Q: What are the starting sequences?

A: The target is a YgiT-type zinc finger protein from Chloroflexota, possibly a single domain of it: MICIVCREAYTTQSLTSIQFERDEFRAMVKKIPAQVCPACGESYLEEGIAEELLKRVQDIMAEGEMDVVLEYR

The binder is a nanobody, numbered sequentially along its chain: QVQLQESGGGLVQAGGSLRLSCAASGNLSNILYMGWYRQAPGKERELVAGIYTSGHTKYADSVKGRFTISRDNAKNTVYLQMNSLKPEDTAVYYCAVIRLGMANGARLKTYWGQGTQVTVSS

Predicted complex (target, then binder):
Amino acid sequence: MICIVCREAYTTQSLTSIQFERDEFRAMVKKIPAQVCPACGESYLEEGIAEELLKRVQDIMAEGEMDVVLEYR
Amino acid sequence: QVQLQESGGGLVQAGGSLRLSCAASGNLSNILYMGWYRQAPGKERELVAGIYTSGHTKYADSVKGRFTISRDNAKNTVYLQMNSLKPEDTAVYYCAVIRLGMANGARLKTYWGQGTQVTVSS
Repeated sequence: MICIVCREAYTTQSLTSIQFERDEFRAMVKKIPAQVCPACGESYLEEGIAEELLKRVQDIMAEGEMDVVLEYR
Repeated sequence: QVQLQESGGGLVQAGGSLRLSCAASGNLSNILYMGWYRQAPGKERELVAGIYTSGHTKYADSVKGRFTISRDNAKNTVYLQMNSLKPEDTAVYYCAVIRLGMANGARLKTYWGQGTQVTVSS
């Protein structure tokens, strides 16, 4: 798709990382499928992927972990 | 920034009902989730109910069948209908919103309201 932010390039299918922070809890999720703009670097996640990722992170936080790094798949 | 305004709290007798409202304003793009949490004195904040953008809901076991979360997308407002209230439901109830920020790397950020007191007397 054409990048909504910069409108200078088409996005490409790639992998990105997301950070979640709440209070003292921190999570980094790597290797998330996303459309990435090669010109400005903006990442675009599908809503289904973003929601799934949020559900997983909220479950990990409820288990009492403080600092986690995980891969999406 | 997201600003959250809670309302609808108060004092109610056991067996009664209350409806909480949480209105969101500010930057409302990419909201993934809105939820209600509560904290009683001397206890940790706990999930009460949440609703995802897809319409999926989740509830604490202690409130299933008594509480219902819903949202009004036109008003950017989430509601918590609380029925069959018990003294153990007494707490400060907080609204939360989780938003996906895109600039400077994707980040999931939680925004909290100031809380509204619910007191259930016997």

Q: Where does it sit?

A: CDR1 and CDR2 meet a target helix that includes E51, L54, K55 and Q58, while CDR3 runs along the target strand from I18 to R22. All structures and binding effects here are computed predictions, not measurements.

Q: How does the candidate Y33R/I98V/R107Y fare?

A: It ranks far worse, with no reliable placement on the target. Y33 in CDR1 and I98 in CDR3 originally rest against target L54, and R107 forms a salt bridge with target E21. Any of the three swaps could be responsible.

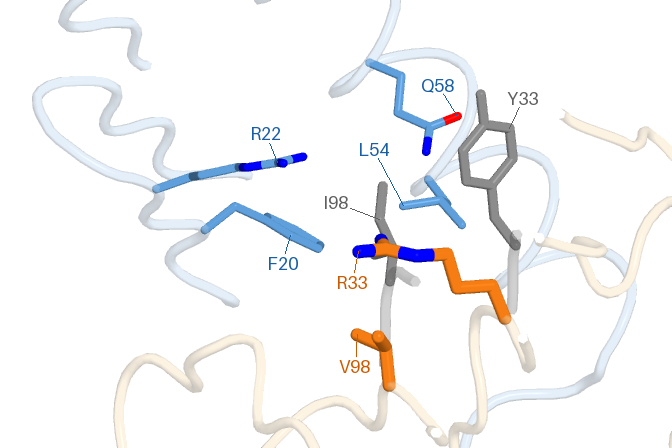
Y33R and I98V near target F20, R22, L54 and Q58, with old side chains gray, new ones orange and target residues blue. In every panel, a dashed line is a polar contact in that particular model; the discussion ignores those that don't recur across predictions.

Q: What about S54E in CDR2?

A: Predicted affinity falls sharply, and the binding position becomes uncertain. The serine hydrogen-bonds to target E51 through both side chain and backbone, so a long glutamate may fit poorly in such close quarters.

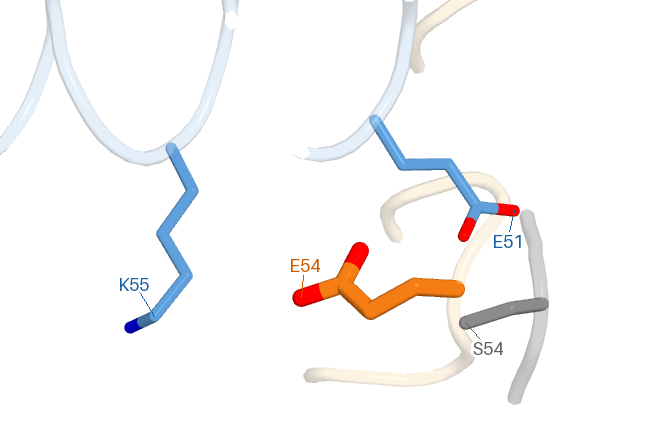
S54E beside target E51 and K55.

Q: And L32E/Y52N/S54N?

A: This ranks far worse too, without a dependable complex. Binder L32 covers target A50 and L54, while Y52 spans E51, L54 and K55 and hydrogen-bonds to Q58. Polar replacements probably strip cover from the helix, and the S54 bonds may also suffer.

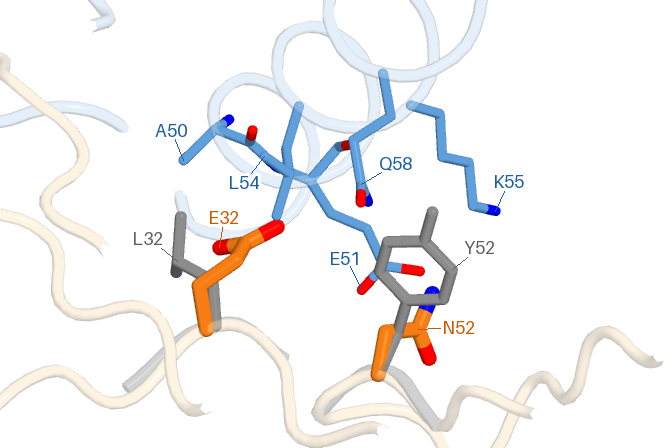
Y52N and L32E, overlaid on the earlier pose, with target A50, E51, L54, K55 and Q58.

Q: What does I98L/R107Y/L108F/T110Y do in CDR3?

A: It brings a large fall in predicted affinity and no trustworthy arrangement. The original residues touch target I18, F20, E21, R22 and L54. Three new rings might crowd the strand, but no swap can be singled out.

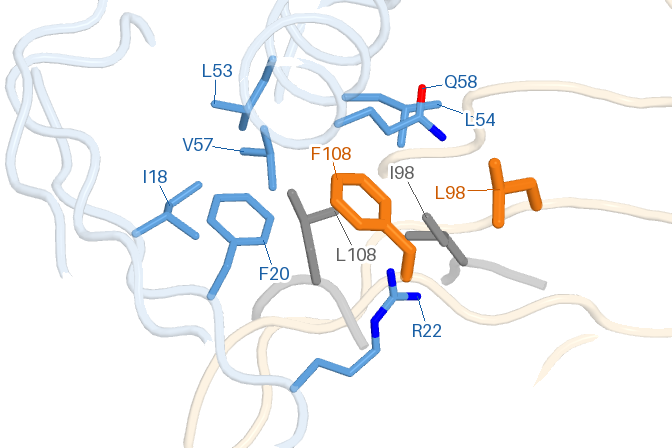
L108F and I98L among target I18, F20, R22, L53, L54, V57 and Q58.

Q: And L108F alone?

A: It ranks better and becomes the best design so far. Phenylalanine keeps leucine's contacts with target I18, F20 and L54 and its backbone hydrogen bond to Q19, and also reaches L53. The ring seems to fill this hydrophobic pocket between strand and helix more completely.

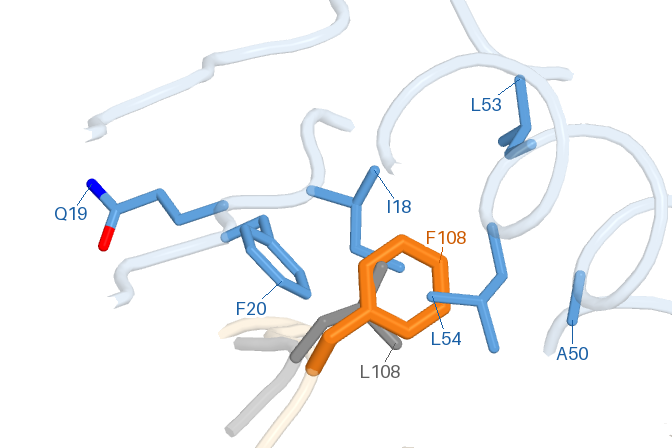
L108F with target I18, Q19, F20, A50, L53 and L54.

Q: From there, what about Y33W/T53S/H56D/F108L?

A: The ranking is about level, so it is not kept. Leucine gives up target L53 and L54, and W33 also loses L54. In CDR2, S53 hydrogen-bonds to target E47 and E51, and D56 pairs with K55, though close to the like-charged E51. Gains and losses may cancel.

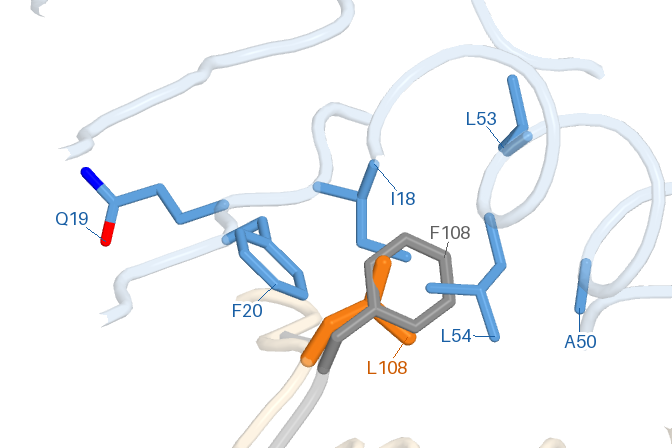
F108L with target I18, Q19, F20, A50, L53 and L54.

Q: How does Y33T/Y52N/A103H do?

A: It ranks far worse, and its position is unresolved. Binder A103 only grazes target E42, whereas the two tyrosines cover the helix around L54 and Q58, so losing their rings is the likelier cause.

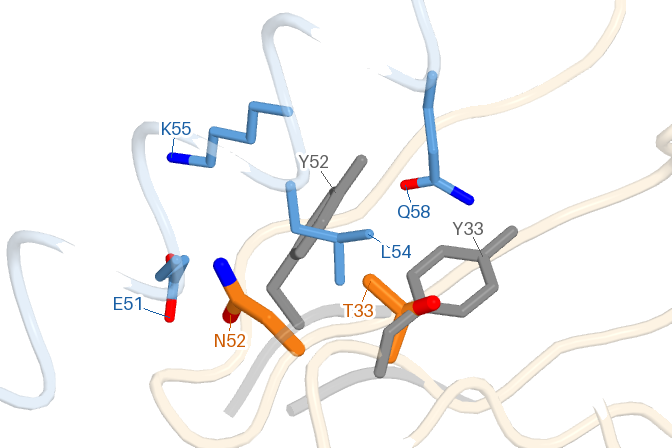
Y52N and Y33T, overlaid on the earlier pose, with target E51, L54, K55 and Q58.

Q: What happens with A106P/T110D in CDR3?

A: Predicted affinity rises, and both swaps carry forward. Proline keeps alanine's contact with target I18 and backbone bond to Q19, adding S43 and L45. Where threonine made only light contact, D110 leans on target F20 and forms a salt bridge with R22. Binder I98 also gains contact with F20. Either swap could account for the rise.

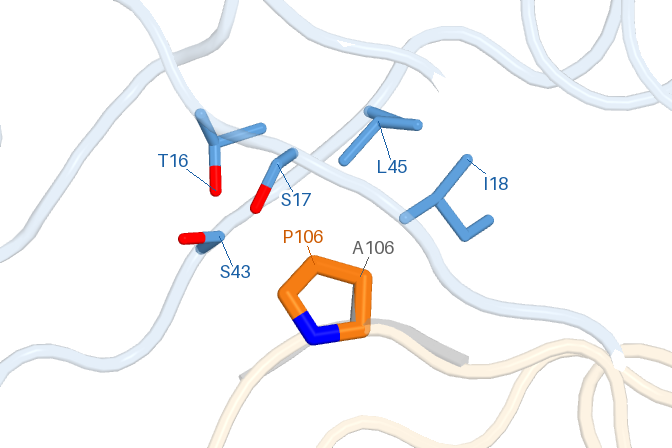
A106P near target T16, S17, I18, S43 and L45.

Q: And T53K/A103R/R107S?

A: This ranks better, making it the best design so far. K53 turns a glancing contact into a salt bridge with target E47, a plausible source of the gain. R103 only brushes target E42, and S107 loses arginine's hydrogen bond to Q19. Binder L100 and M102 also lose contacts, with I18 and E42 respectively.

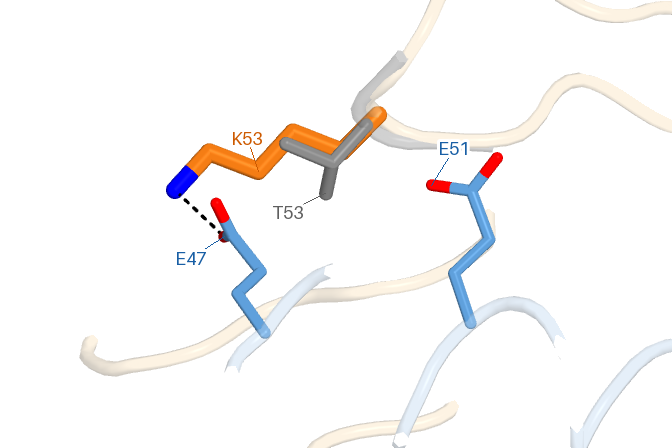
T53K beside target E47 and E51.

Q: What about S29L/Y33W/K53S?

A: Predicted affinity hardly moves, so the swaps are dropped. Binder position 29 has no lasting contact either way, and W33 keeps target Q58 but loses L54. S53 trades the salt bridge for hydrogen bonds to target E47 and E51, which may serve about as well.

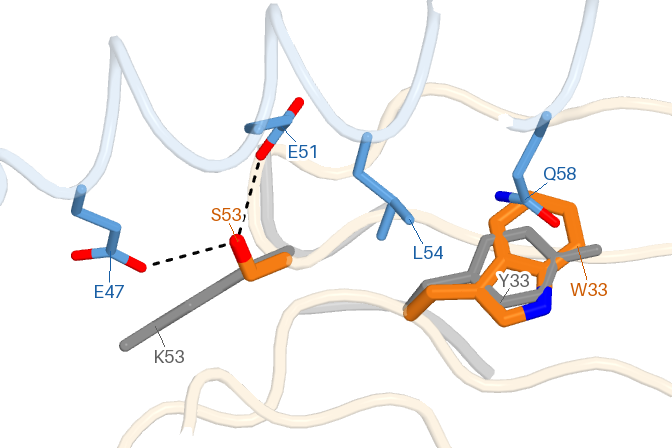
K53S and Y33W with target E47, E51, L54 and Q58.

Q: How does N30H/S54D/H56D/N104G fare?

A: It ranks better, and all four swaps stay. H30 gives CDR1 a new hydrogen bond to target E47, while G104 merely skims E42. D54 and D56 both form salt bridges with target K55. D54, shorter than the earlier glutamate, keeps the backbone bond to E51 despite their like charges. Pairing with K55 may outweigh that repulsion, though no swap is isolated.

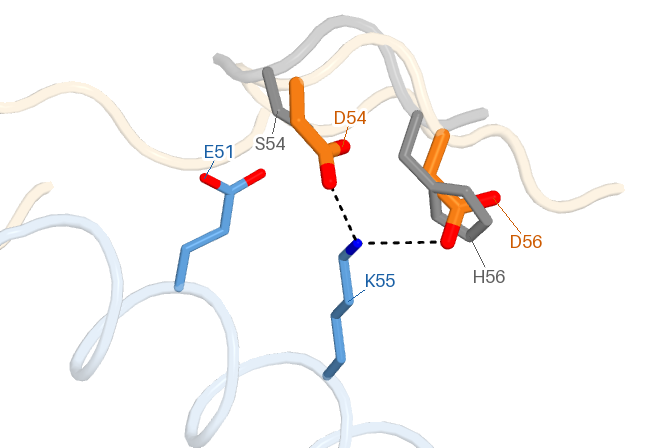
S54D and H56D beside target E51 and K55.

Q: What does D56K do?

A: Predicted affinity falls steeply. The lysine abandons target K55 for a salt bridge with D59, and the binder shifts, taking its L32 from target E47, A50 and E51 toward V57 and Q58. A positive charge beside K55 probably disfavors the earlier arrangement.

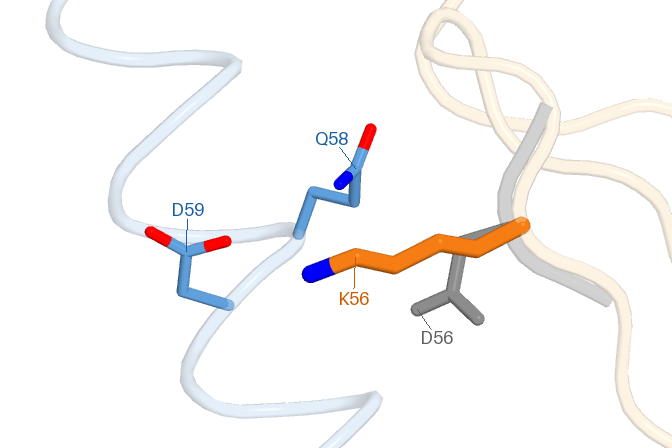
D56K near target Q58 and D59, with the old binder overlaid on the new pose.

Q: And F108I?

A: It ranks far worse. Isoleucine retains target I18, F20 and the Q19 backbone bond, but loses A50, L53 and L54, and binder I98 loses F20. The smaller, branched side chain apparently cannot reach the helix side of the pocket.

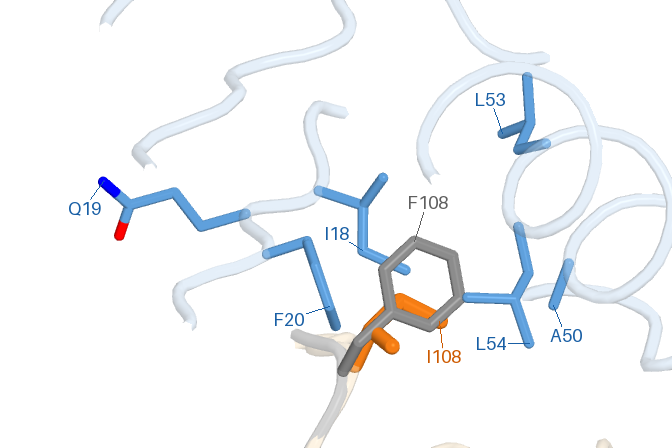
F108I with target I18, Q19, F20, A50, L53 and L54.

Q: What about Y33F/R103K/S107T/F108W?

A: The fall in predicted affinity is large. F33 loosens its contact with target Q58, while positions 103 and 107 stay peripheral. W108 reaches target V57 and hydrogen-bonds to the backbone of A50, but the Q19 backbone bond disappears, as does binder I98's contact with F20. Tryptophan may be too bulky to preserve the strand pairing.

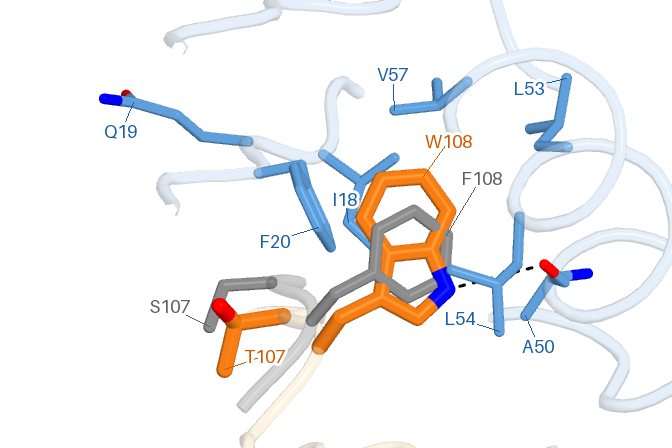
F108W and S107T with target I18, Q19, F20, A50, L53, L54 and V57.

Q: How does Y33D/Y52R/S107A/F108K do?

A: It ranks far worse, with no credible docking. Charges replace three rings that contact the target helix. Burying lysine in the hydrophobic pocket would likely be costly, and R52 would sit near the like-charged target K55.

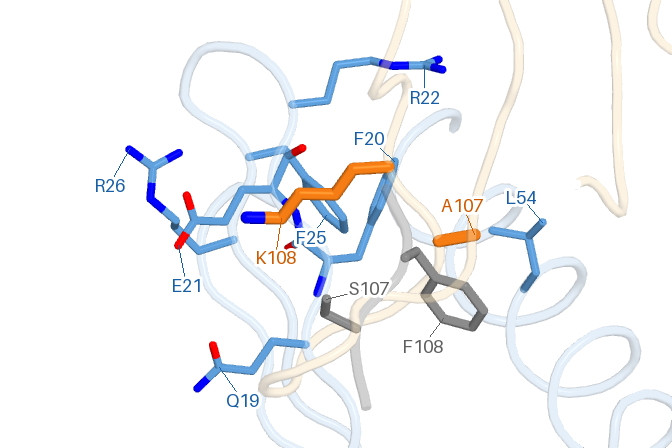
F108K and S107A, overlaid on the earlier pose, with target Q19, F20, E21, R22, F25, R26 and L54.

Q: And Y33H/R103K?

A: The ranking is essentially unchanged, and neither is kept. H33 touches target L54 and Q58 only lightly, where tyrosine rests against Q58, and K103 brushes E42 as arginine does. Both positions appear to have some latitude.

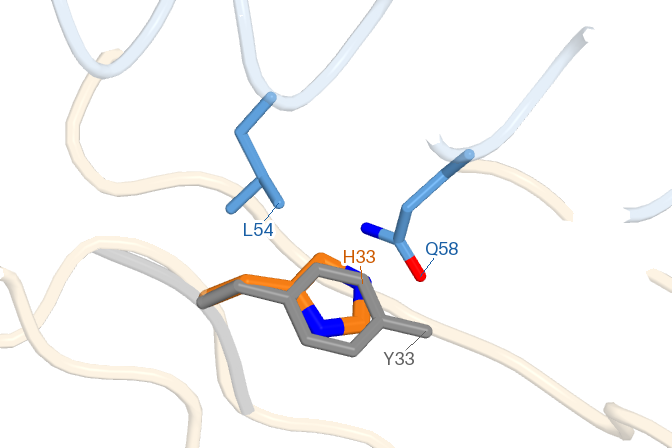
Y33H near target L54 and Q58.

Q: What does D56N do?

A: Predicted affinity holds about steady, and aspartate stays. Asparagine loses the salt bridge and only grazes target K55. That bridge thus seems dispensable, perhaps because binder D54 is also there to pair with K55.

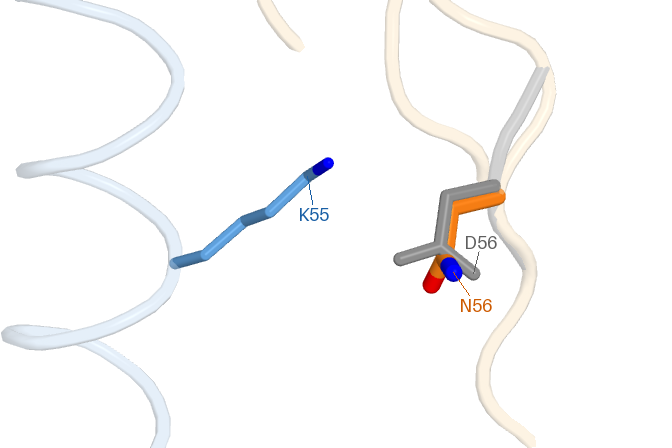
D56N beside target K55.

Q: What about Y52I?

A: It ranks far worse. Isoleucine loses target E51, L54, K55 and the hydrogen bond to Q58, settling against Q58 and M61. The binder shifts, its L32 leaving A50 and E51 and its K53 losing a backbone bond to E51. The tyrosine appears to hold CDR2 in position on the helix.

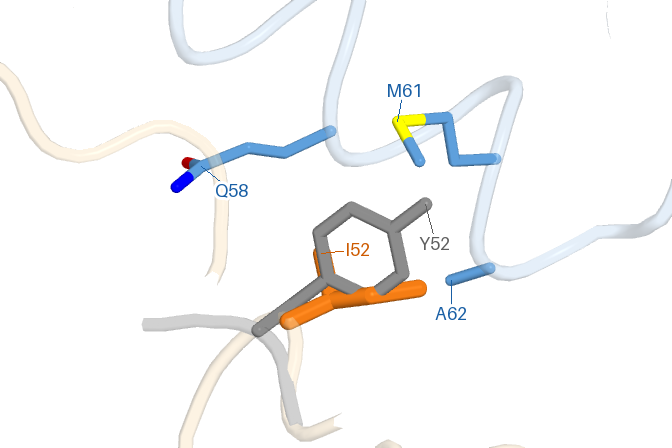
Y52I near target Q58, M61 and A62, with the old binder overlaid on the new pose.

Q: Which design is best overall?

A: The one carrying N30H/T53K/S54D/H56D/A103R/N104G/A106P/R107S/L108F/T110D, which ranks far better than the start and has a confidently predicted interface: QVQLQESGGGLVQAGGSLRLSCAASGNLSHILYMGWYRQAPGKERELVAGIYKDGDTKYADSVKGRFTISRDNAKNTVYLQMNSLKPEDTAVYYCAVIRLGMRGGPSFKDYWGQGTQVTVSS

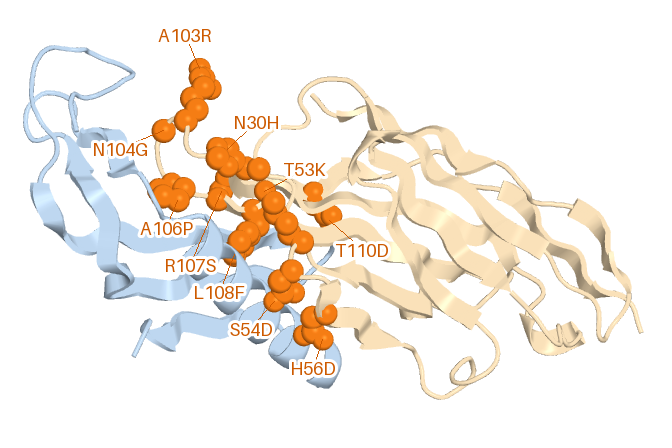
The whole final complex, target pale blue and binder pale orange, with side chains that differ from the start as orange spheres.

Q: What does this target want from a binder?

A: The predictions favor two aromatic anchors. F108 fills the pocket of target I18, F20, A50, L53 and L54, and Y52 lies across the helix, hydrogen-bonding to Q58. Hydrophobic L32 and I98 help cover target L54, while the backbones of P106 and F108 pair with Q19.

Around that core, they favor complementary polar partners, though these come from combined swaps: H30 and lysine or serine at 53 for target E47, short acidic D54 for K55, and D110 for R22. Position 56 accepts aspartate or asparagine.

They disfavor isoleucine at either anchor, glutamate at 54 and lysine at 56. Tryptophan or lysine at 108 also looks unpromising, although each appears only alongside other swaps.